Target, an HxlR family transcriptional regulator from Micrococcaceae: MTQSPQLSFDTSVDGCPSRSVLRHATDRWTPHIVPVLANGPLRFTQLKKSVAGISSKVLTETLRSLQRDGLVSRHVDAAQMPVRVDYELTDLGRTLILPLGALRTWAETYAGDVLASRERFDTAHDSV

Starting design, a 63-residue minibinder: MDKLYKKVKKRLKKKYKKDKKYTDEEFDELYKKAVEVAKSEGMKDDDEEVIYMFMDSVIESLQ

The predicted pose of the binder on its target:
Amino acid sequence: MTQSPQLSFDTSVDGCPSRSVLRHATDRWTPHIVPVLANGPLRFTQLKKSVAGISSKVLTETLRSLQRDGLVSRHVDAAQMPVRVDYELTDLGRTLILPLGALRTWAETYAGDVLASRERFDTAHDSV
Amino acid sequence: MDKLYKKVKKRLKKKYKKDKKYTDEEFDELYKKAVEVAKSEGMKDDDEEVIYMFMDSVIESLQ
Repeated sequence: MTQSPQLSFDTSVDGCPSRSVLRHATDRWTPHIVPVLANGPLRFTQLKKSVAGISSKVLTETLRSLQRDGLVSRHVDAAQMPVRVDYELTDLGRTLILPLGALRTWAETYAGDVLASRERFDTAHDSV
Repeated sequence: MDKLYKKVKKRLKKKYKKDKKYTDEEFDELYKKAVEVAKSEGMKDDDEEVIYMFMDSVIESLQ
């Protein structure tokens, strides 16, 4: 028995909360963070190294958003010296691995076509 | 460092304003631990967000 979120929530409807859920799941950095966490918990520094170009501020903010949506959990072992903090996908967060992986694959596959189209548009519209 | 600590302490006191359990001495000790964690993980120990994240994580875990 499958439950259809589209019948209960509908992203085509103005004001539906699923729009913000979709927006957060497809945030600029989420498609890069989720696959890195797919293989298990990571420390903040391991995440930062694995997601090239992300700043500490943006990583912190993104992880907080993912925690708020129930997609990532933060685990603290304060008995360790030094203190150990790990991030892990929740069961809900793991449901994003395949859809975001598919989107990333699409982007990697078609980036050349998209960039060529972008260049043609910019040349034709004199957007500089 | 003193400037960084003041910034992070101000942010944490604002976030946890209803919880008056933490003295300045306790914040100072937690800050020193956060700096050591940042160093041990190869991160800049003057990165405000790294230091804030470690201190916040410990404080939240005690709730």

The site spans target residues in helices (F44, T45, K48, S56, K57, T60), strands (R74, V76, V85, Y87) and loops (R43, S55, A78, P82, V83). All structures and effects described here are computed, not measured. Each variant is compared with its parent, the best design so far, and every substitution is in the binder.

## Variant 1

E49I+F54W changes helix 3 of the starting design, which has no reliable pose and thus no contacts to assign. The variant ranks lower. Its placement is also uncertain, so no contact explains the drop.

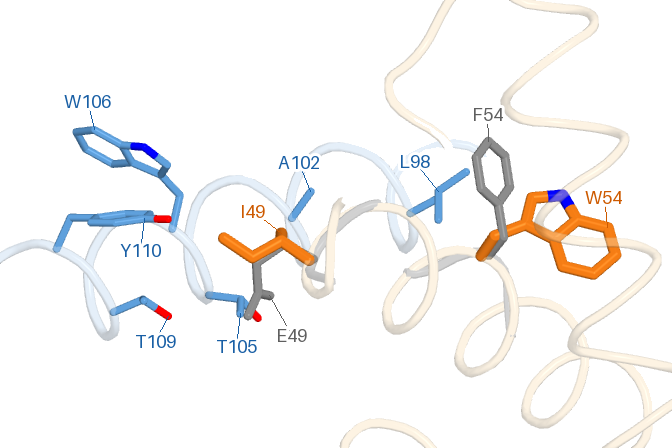
E49I+F54W near target W106 and Y110, with the parent laid onto the variant's pose (old side chains gray, new ones orange, target residues blue). The close-ups each come from a single predicted structure, whose polar contacts are dashed; the text counts only contacts that most of the models share.

## Variant 2

E41L+E49T removes acids from helices 2 and 3, neither with a known partner. The predicted effect is negative, and the pose stays unresolved.

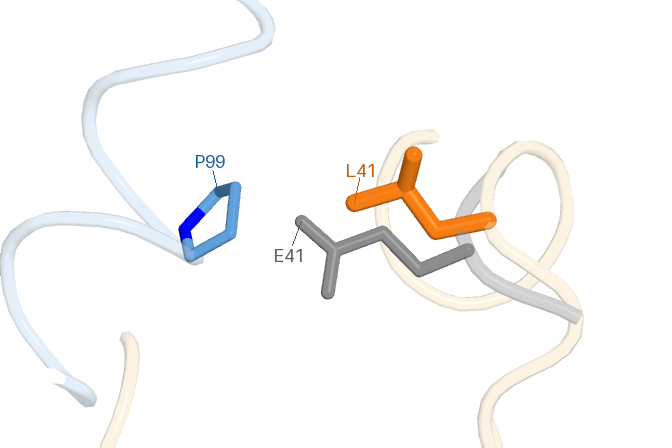
E41L near target P99, with the parent laid onto the variant's pose.

## Variant 3

D47L swaps an acid in helix 3 for a hydrophobic side chain. It is predicted to be tolerated, ranking about level with the starting design, which remains the parent. Neither docks convincingly.

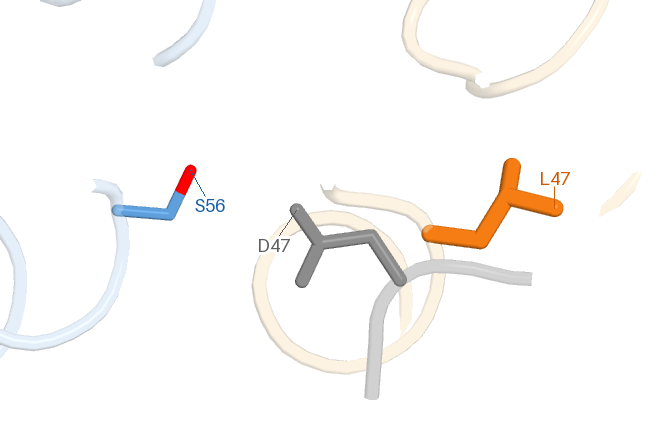
D47L with target S56.

## Variant 4

D47I+V50A puts a branched side chain at 47 and shortens its helix 3 neighbor. This pair ranks lower, again without a dependable pose to interpret.

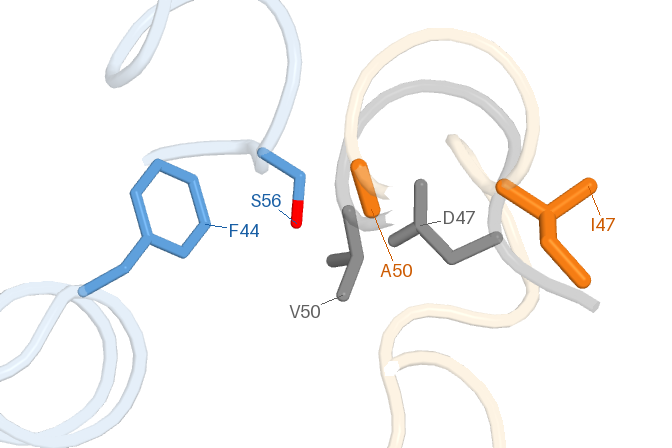
D47I+V50A with target F44 and S56.

## Variant 5

M43R+M53A replaces methionines in the loop before helix 3 and in the helix itself. The change is predicted to be damaging. Lost hydrophobic surface could matter, but there are no trustworthy contacts to check.

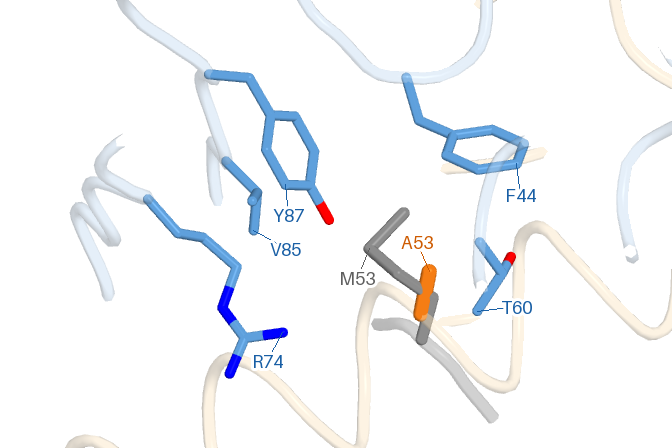
M53A with target F44, T60, R74, V85 and Y87.

## Variant 6

E41D+E60Q shortens an acid in helix 2 and neutralizes another in helix 3. The predicted effect is negative, and the binder still has no settled position.

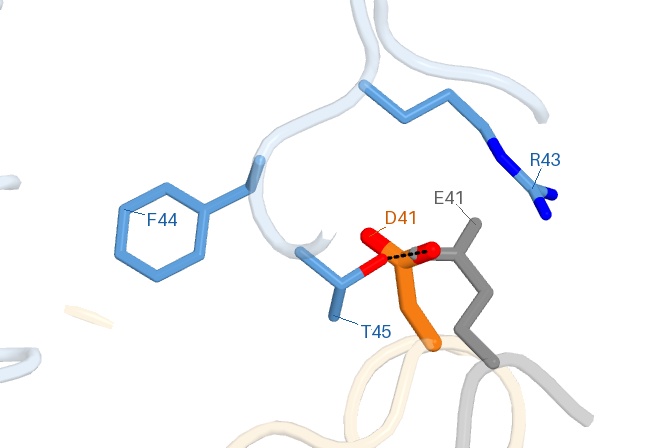
E41D with target R43, F44 and T45.

## Variant 7

E36D+S57A shortens an acid in helix 2 and removes a hydroxyl from helix 3, both without established contacts. The variant ranks higher and becomes the parent.

A defined pose now appears, with A57 against target R74 and V85 and D36 just grazing target P82. Alanine favors helices and plausibly suits this snug spot, though the pair shares the credit.

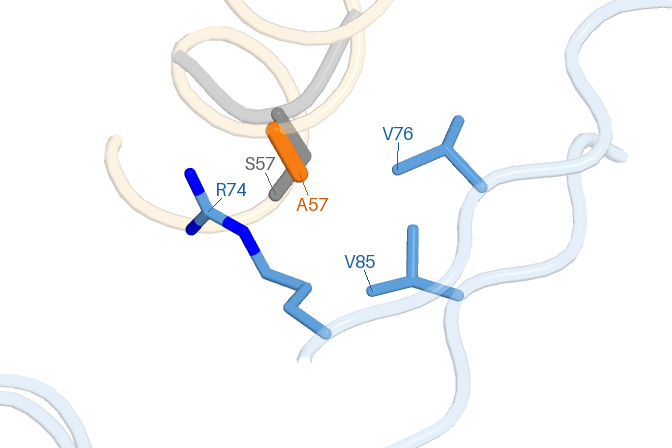
S57A with target R74, V76 and V85.

## Variant 8

E41N alters a helix 2 glutamate that lies against target R43 and T45, forming a salt bridge with the former and a hydrogen bond with the latter. It is predicted to be damaging. The pose becomes unreliable, probably because asparagine lacks both the charge and the reach.

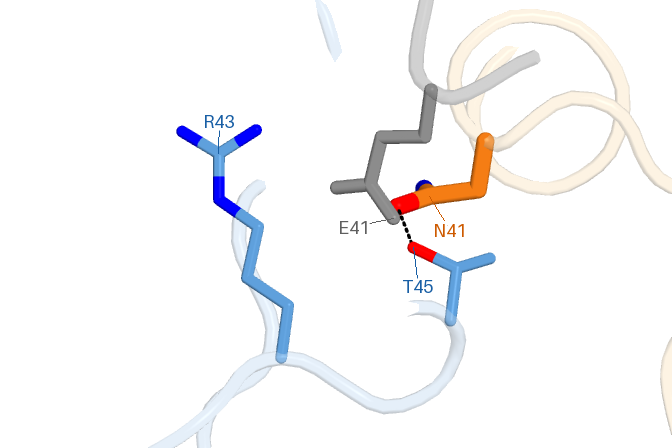
E41N with target R43 and T45.

## Variant 9

V37I+D47L enlarges a helix 2 valine resting on target P82 and V83 and removes an aspartate that hydrogen-bonds to target S56. The variant ranks lower.

I37 keeps only P82, and L47 has no lasting partner. Binder D46 takes up the bond to S56, while binder K15 comes close to target R74. That like-charge approach may contribute, but neither substitution can be blamed individually.

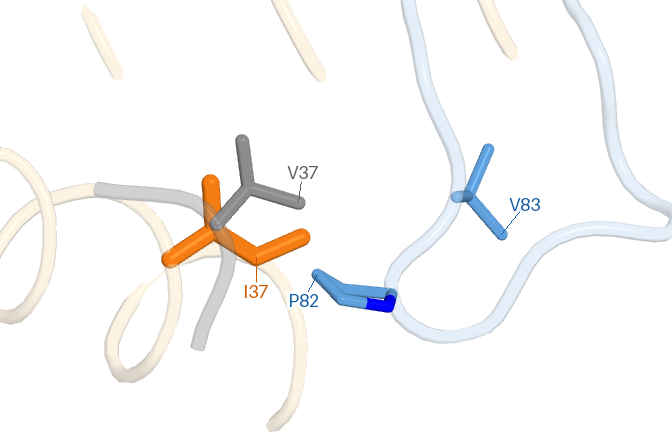
V37I with target P82 and V83.

## Variant 10

M43I+D47L replaces the loop methionine lying on target T45 and K48, along with the aspartate bonded to target S56. The predicted effect is positive, and both are carried forward.

I43 packs against target F44, while L47 makes no persistent contact. Binder D45 gains a salt bridge to target K48. Binder E41 trades its earlier hydrogen bond to target T45 for ones involving the backbone of each, and binder V37 leaves target P82. The loop may be better seated, although M43I is never tested alone.

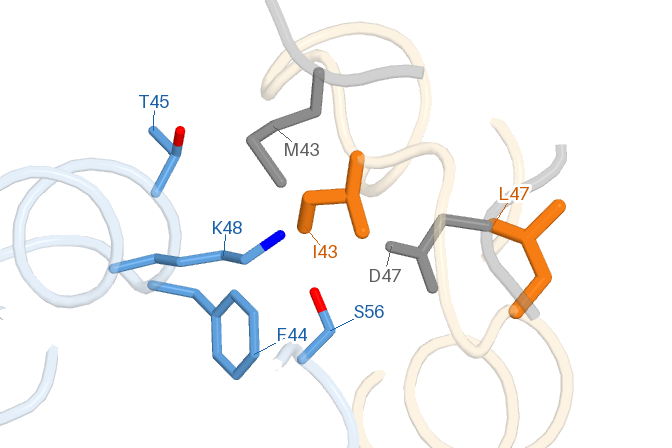
M43I+D47L with target F44, T45, K48 and S56.

## Variant 11

A57P changes the alanine nestled against target R74 and V85. It ranks far lower. No credible pose remains, likely because proline cannot donate a backbone hydrogen bond and distorts helix 3.

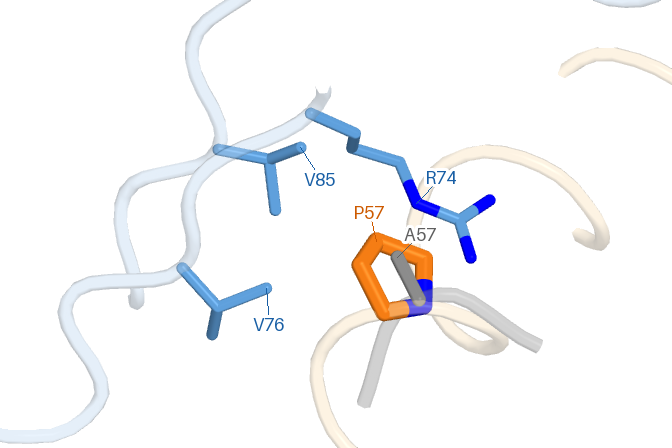
A57P with target R74, V76 and V85.

## Variant 12

S40D adds a charge to helix 2 where serine touches target P82. The substitution is predicted to be advantageous and joins the parent.

D40 keeps the P82 contact and forms a salt bridge with target R43. As this is the only change, the added charge pairing is the likely reason for the gain.

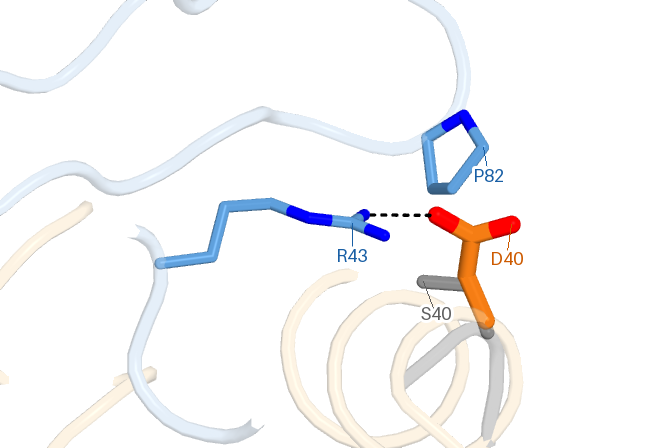
S40D with target R43 and P82.

## Variant 13

D36S+E41R replaces D36, which only brushes target P82, and E41, which lies on target R43 and T45 and hydrogen-bonds to the backbone of F44 and T45. The predicted effect is strongly negative.

The binder loses its defined placement. Arginine would face repulsion from R43 and cannot accept those backbone bonds, though D36S may also contribute.

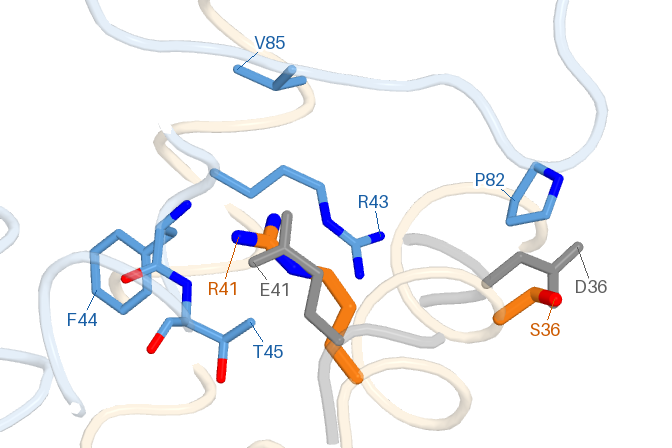
D36S+E41R near target R43, F44, T45 and P82, with the variant laid onto the parent's pose.

## Variant 14

E41N+V50F alters the same glutamate, bonded to the backbone of target F44 and T45, and enlarges a helix 3 valine that touches F44. The variant ranks much lower.

N41 still touches and hydrogen-bonds to T45 but loses R43 and the backbone bonds, while F50 contacts F44 and T45. Binder D40 leaves target R43 and P82, and binder V37 leaves target V83. New contacts from binder I43, D46 and F54 to target K48, S55 and V83, respectively, apparently cannot offset this loosening of helix 2.

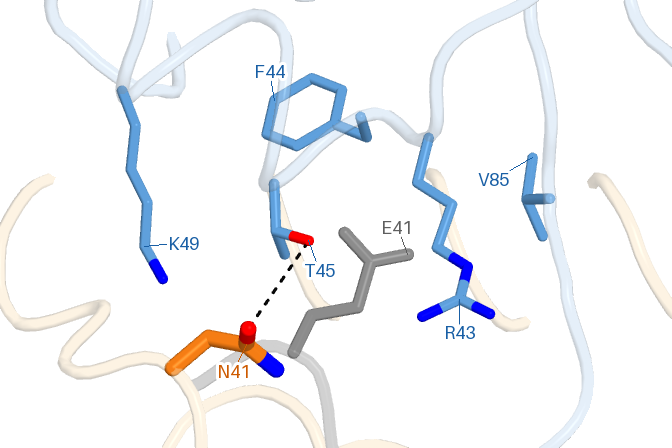
E41N with target R43, F44, T45, K49 and V85.

## Variant 15

E49F+D56S removes helix 3 acids: E49 rests against target K57, and D56 forms a salt bridge with target R74. It is predicted to be severely damaging. The pose is no longer dependable, consistent with these basic residues favoring acidic partners.

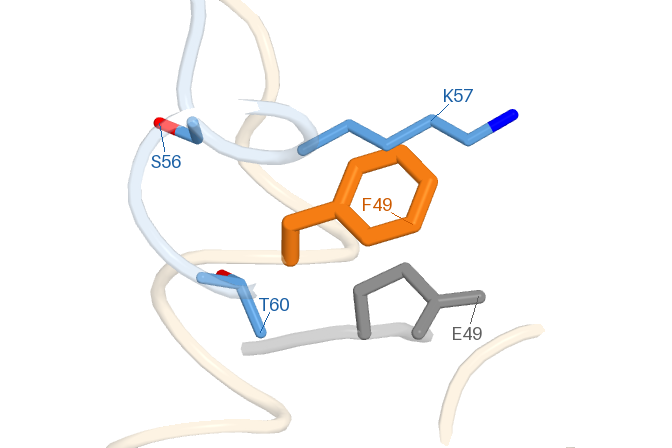
E49F with target S56, K57 and T60.

## Variant 16

D45T+D46T changes the loop aspartates. D45 pairs with target K48 and hydrogen-bonds to the side chain and backbone of target S56, while D46 bonds to the backbone of target S56 and K57. The variant ranks far lower.

Its docking is uncertain. Threonine can hydrogen-bond, but probably cannot replace a charged carboxylate against exposed backbone amides.

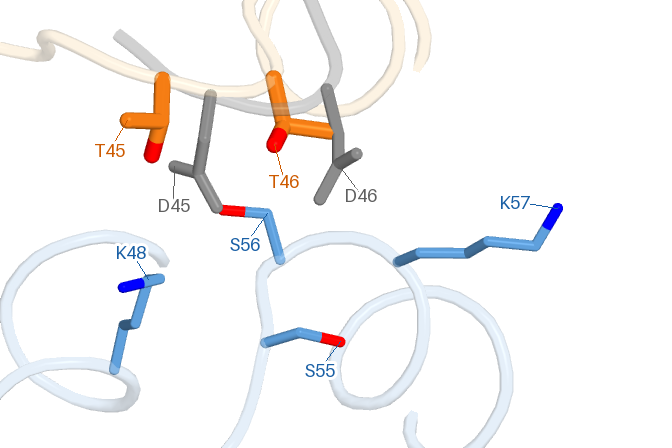
D45T+D46T with target K48, S55, S56 and K57.

## Variant 17

A57G removes the methyl group that touches target R74 in this parent. The predicted effect is sharply negative, and no convincing pose survives. Glycine likely costs both packing and helix stability.

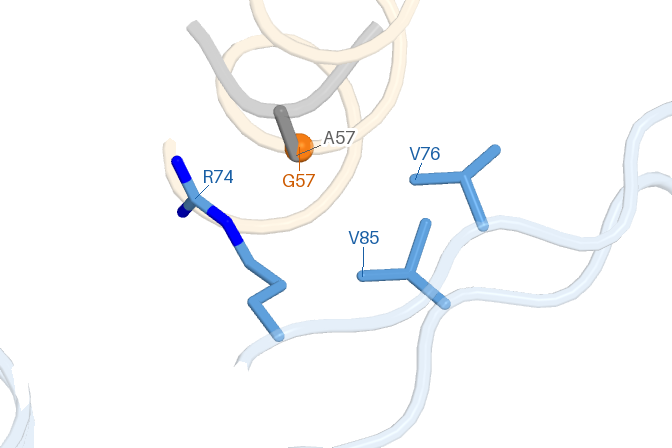
A57G with target R74, V76 and V85.

## Variant 18

D45Q+D46Y puts larger, neutral side chains in place of the aspartates that engage target K48, S56 and K57. It is predicted to be highly damaging. The pose is lost, as with the threonines, suggesting that polarity alone is insufficient here.

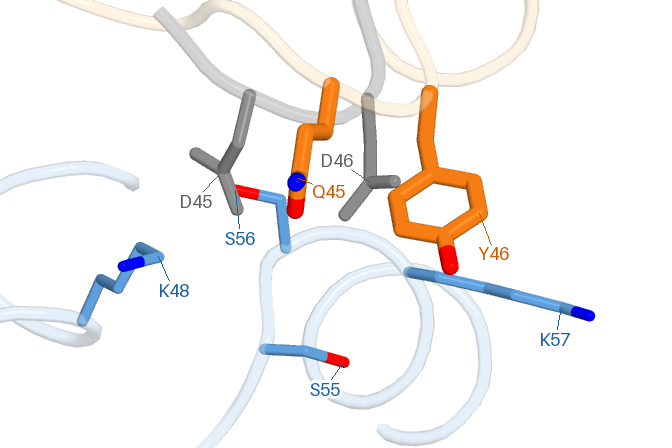
D45Q+D46Y with target K48, S55, S56 and K57.

## Variant 19

L12I+V37I changes a helix 1 leucine with no regular target contact and the valine resting on target V83. The variant ranks higher and is kept.

I12 likewise stays off the target and I37 still touches V83, so the contacts do not explain the gain. V37I also appears in the lower-ranking variant 9, so any benefit may depend on context or come from L12I.

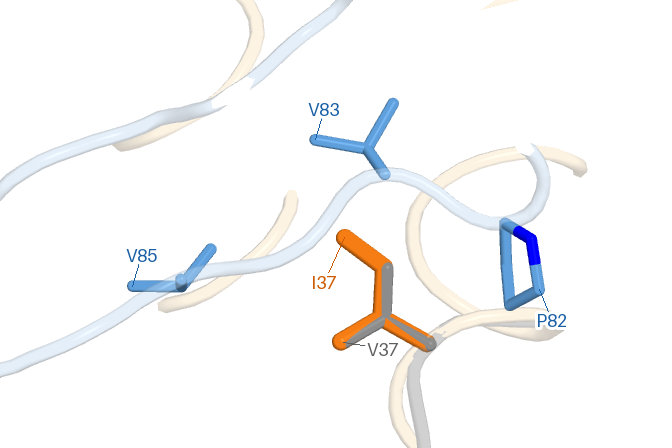
V37I with target P82, V83 and V85.

## What this target favors

The best design is variant 19, which carries L12I+E36D+V37I+S40D+M43I+D47L+S57A, ranks far above the start and has a confidently predicted interface: MDKLYKKVKKRIKKKYKKDKKYTDEEFDELYKKAVDIAKDEGIKDDLEEVIYMFMDAVIESLQ

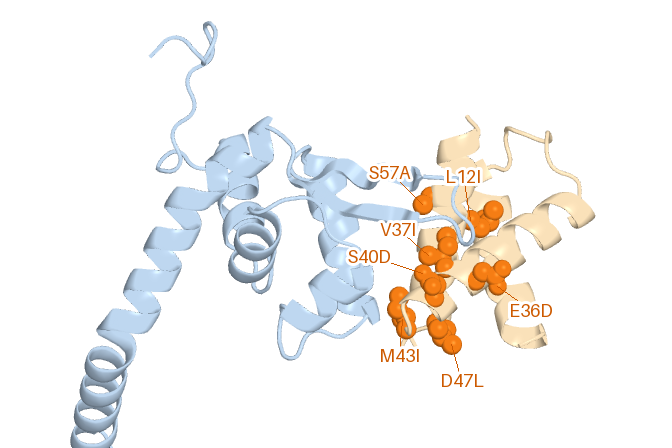
The final complex, with the target pale blue, the binder pale orange and side chains that differ from the start as orange spheres.

The predictions favor acidic binder residues around a hydrophobic center. In helix 2, D40 pairs with target R43, and E41 bonds to the backbone of target F44 and T45. In the loop, D45 and D46 engage target K48, S56 and K57. In helix 3, E49 meets target K57, and D56 and E60 pair with target R74. Only positions 40 and 41 have single substitutions supporting the need for an acid.

At the center, binder I43, V50, M53 and F54 cover target F44, with M53 also reaching target T60 and F54 reaching target V85. Binder I37 and S61 rest on target V83 and V76. These preferences rest on the modelled pose and paired substitutions. Position 57, against target R74 and V85, favors a small, helix-forming alanine, while position 47 needs no target contact.

The predictions argue against proline or glycine at 57, anything tried in place of E41, and neutralizing the D45/D46 or E49/D56 pairs. Extra bulk at 50 and positive charge near target R43 or R74 also look unfavorable, though each appears only in variants with paired substitutions.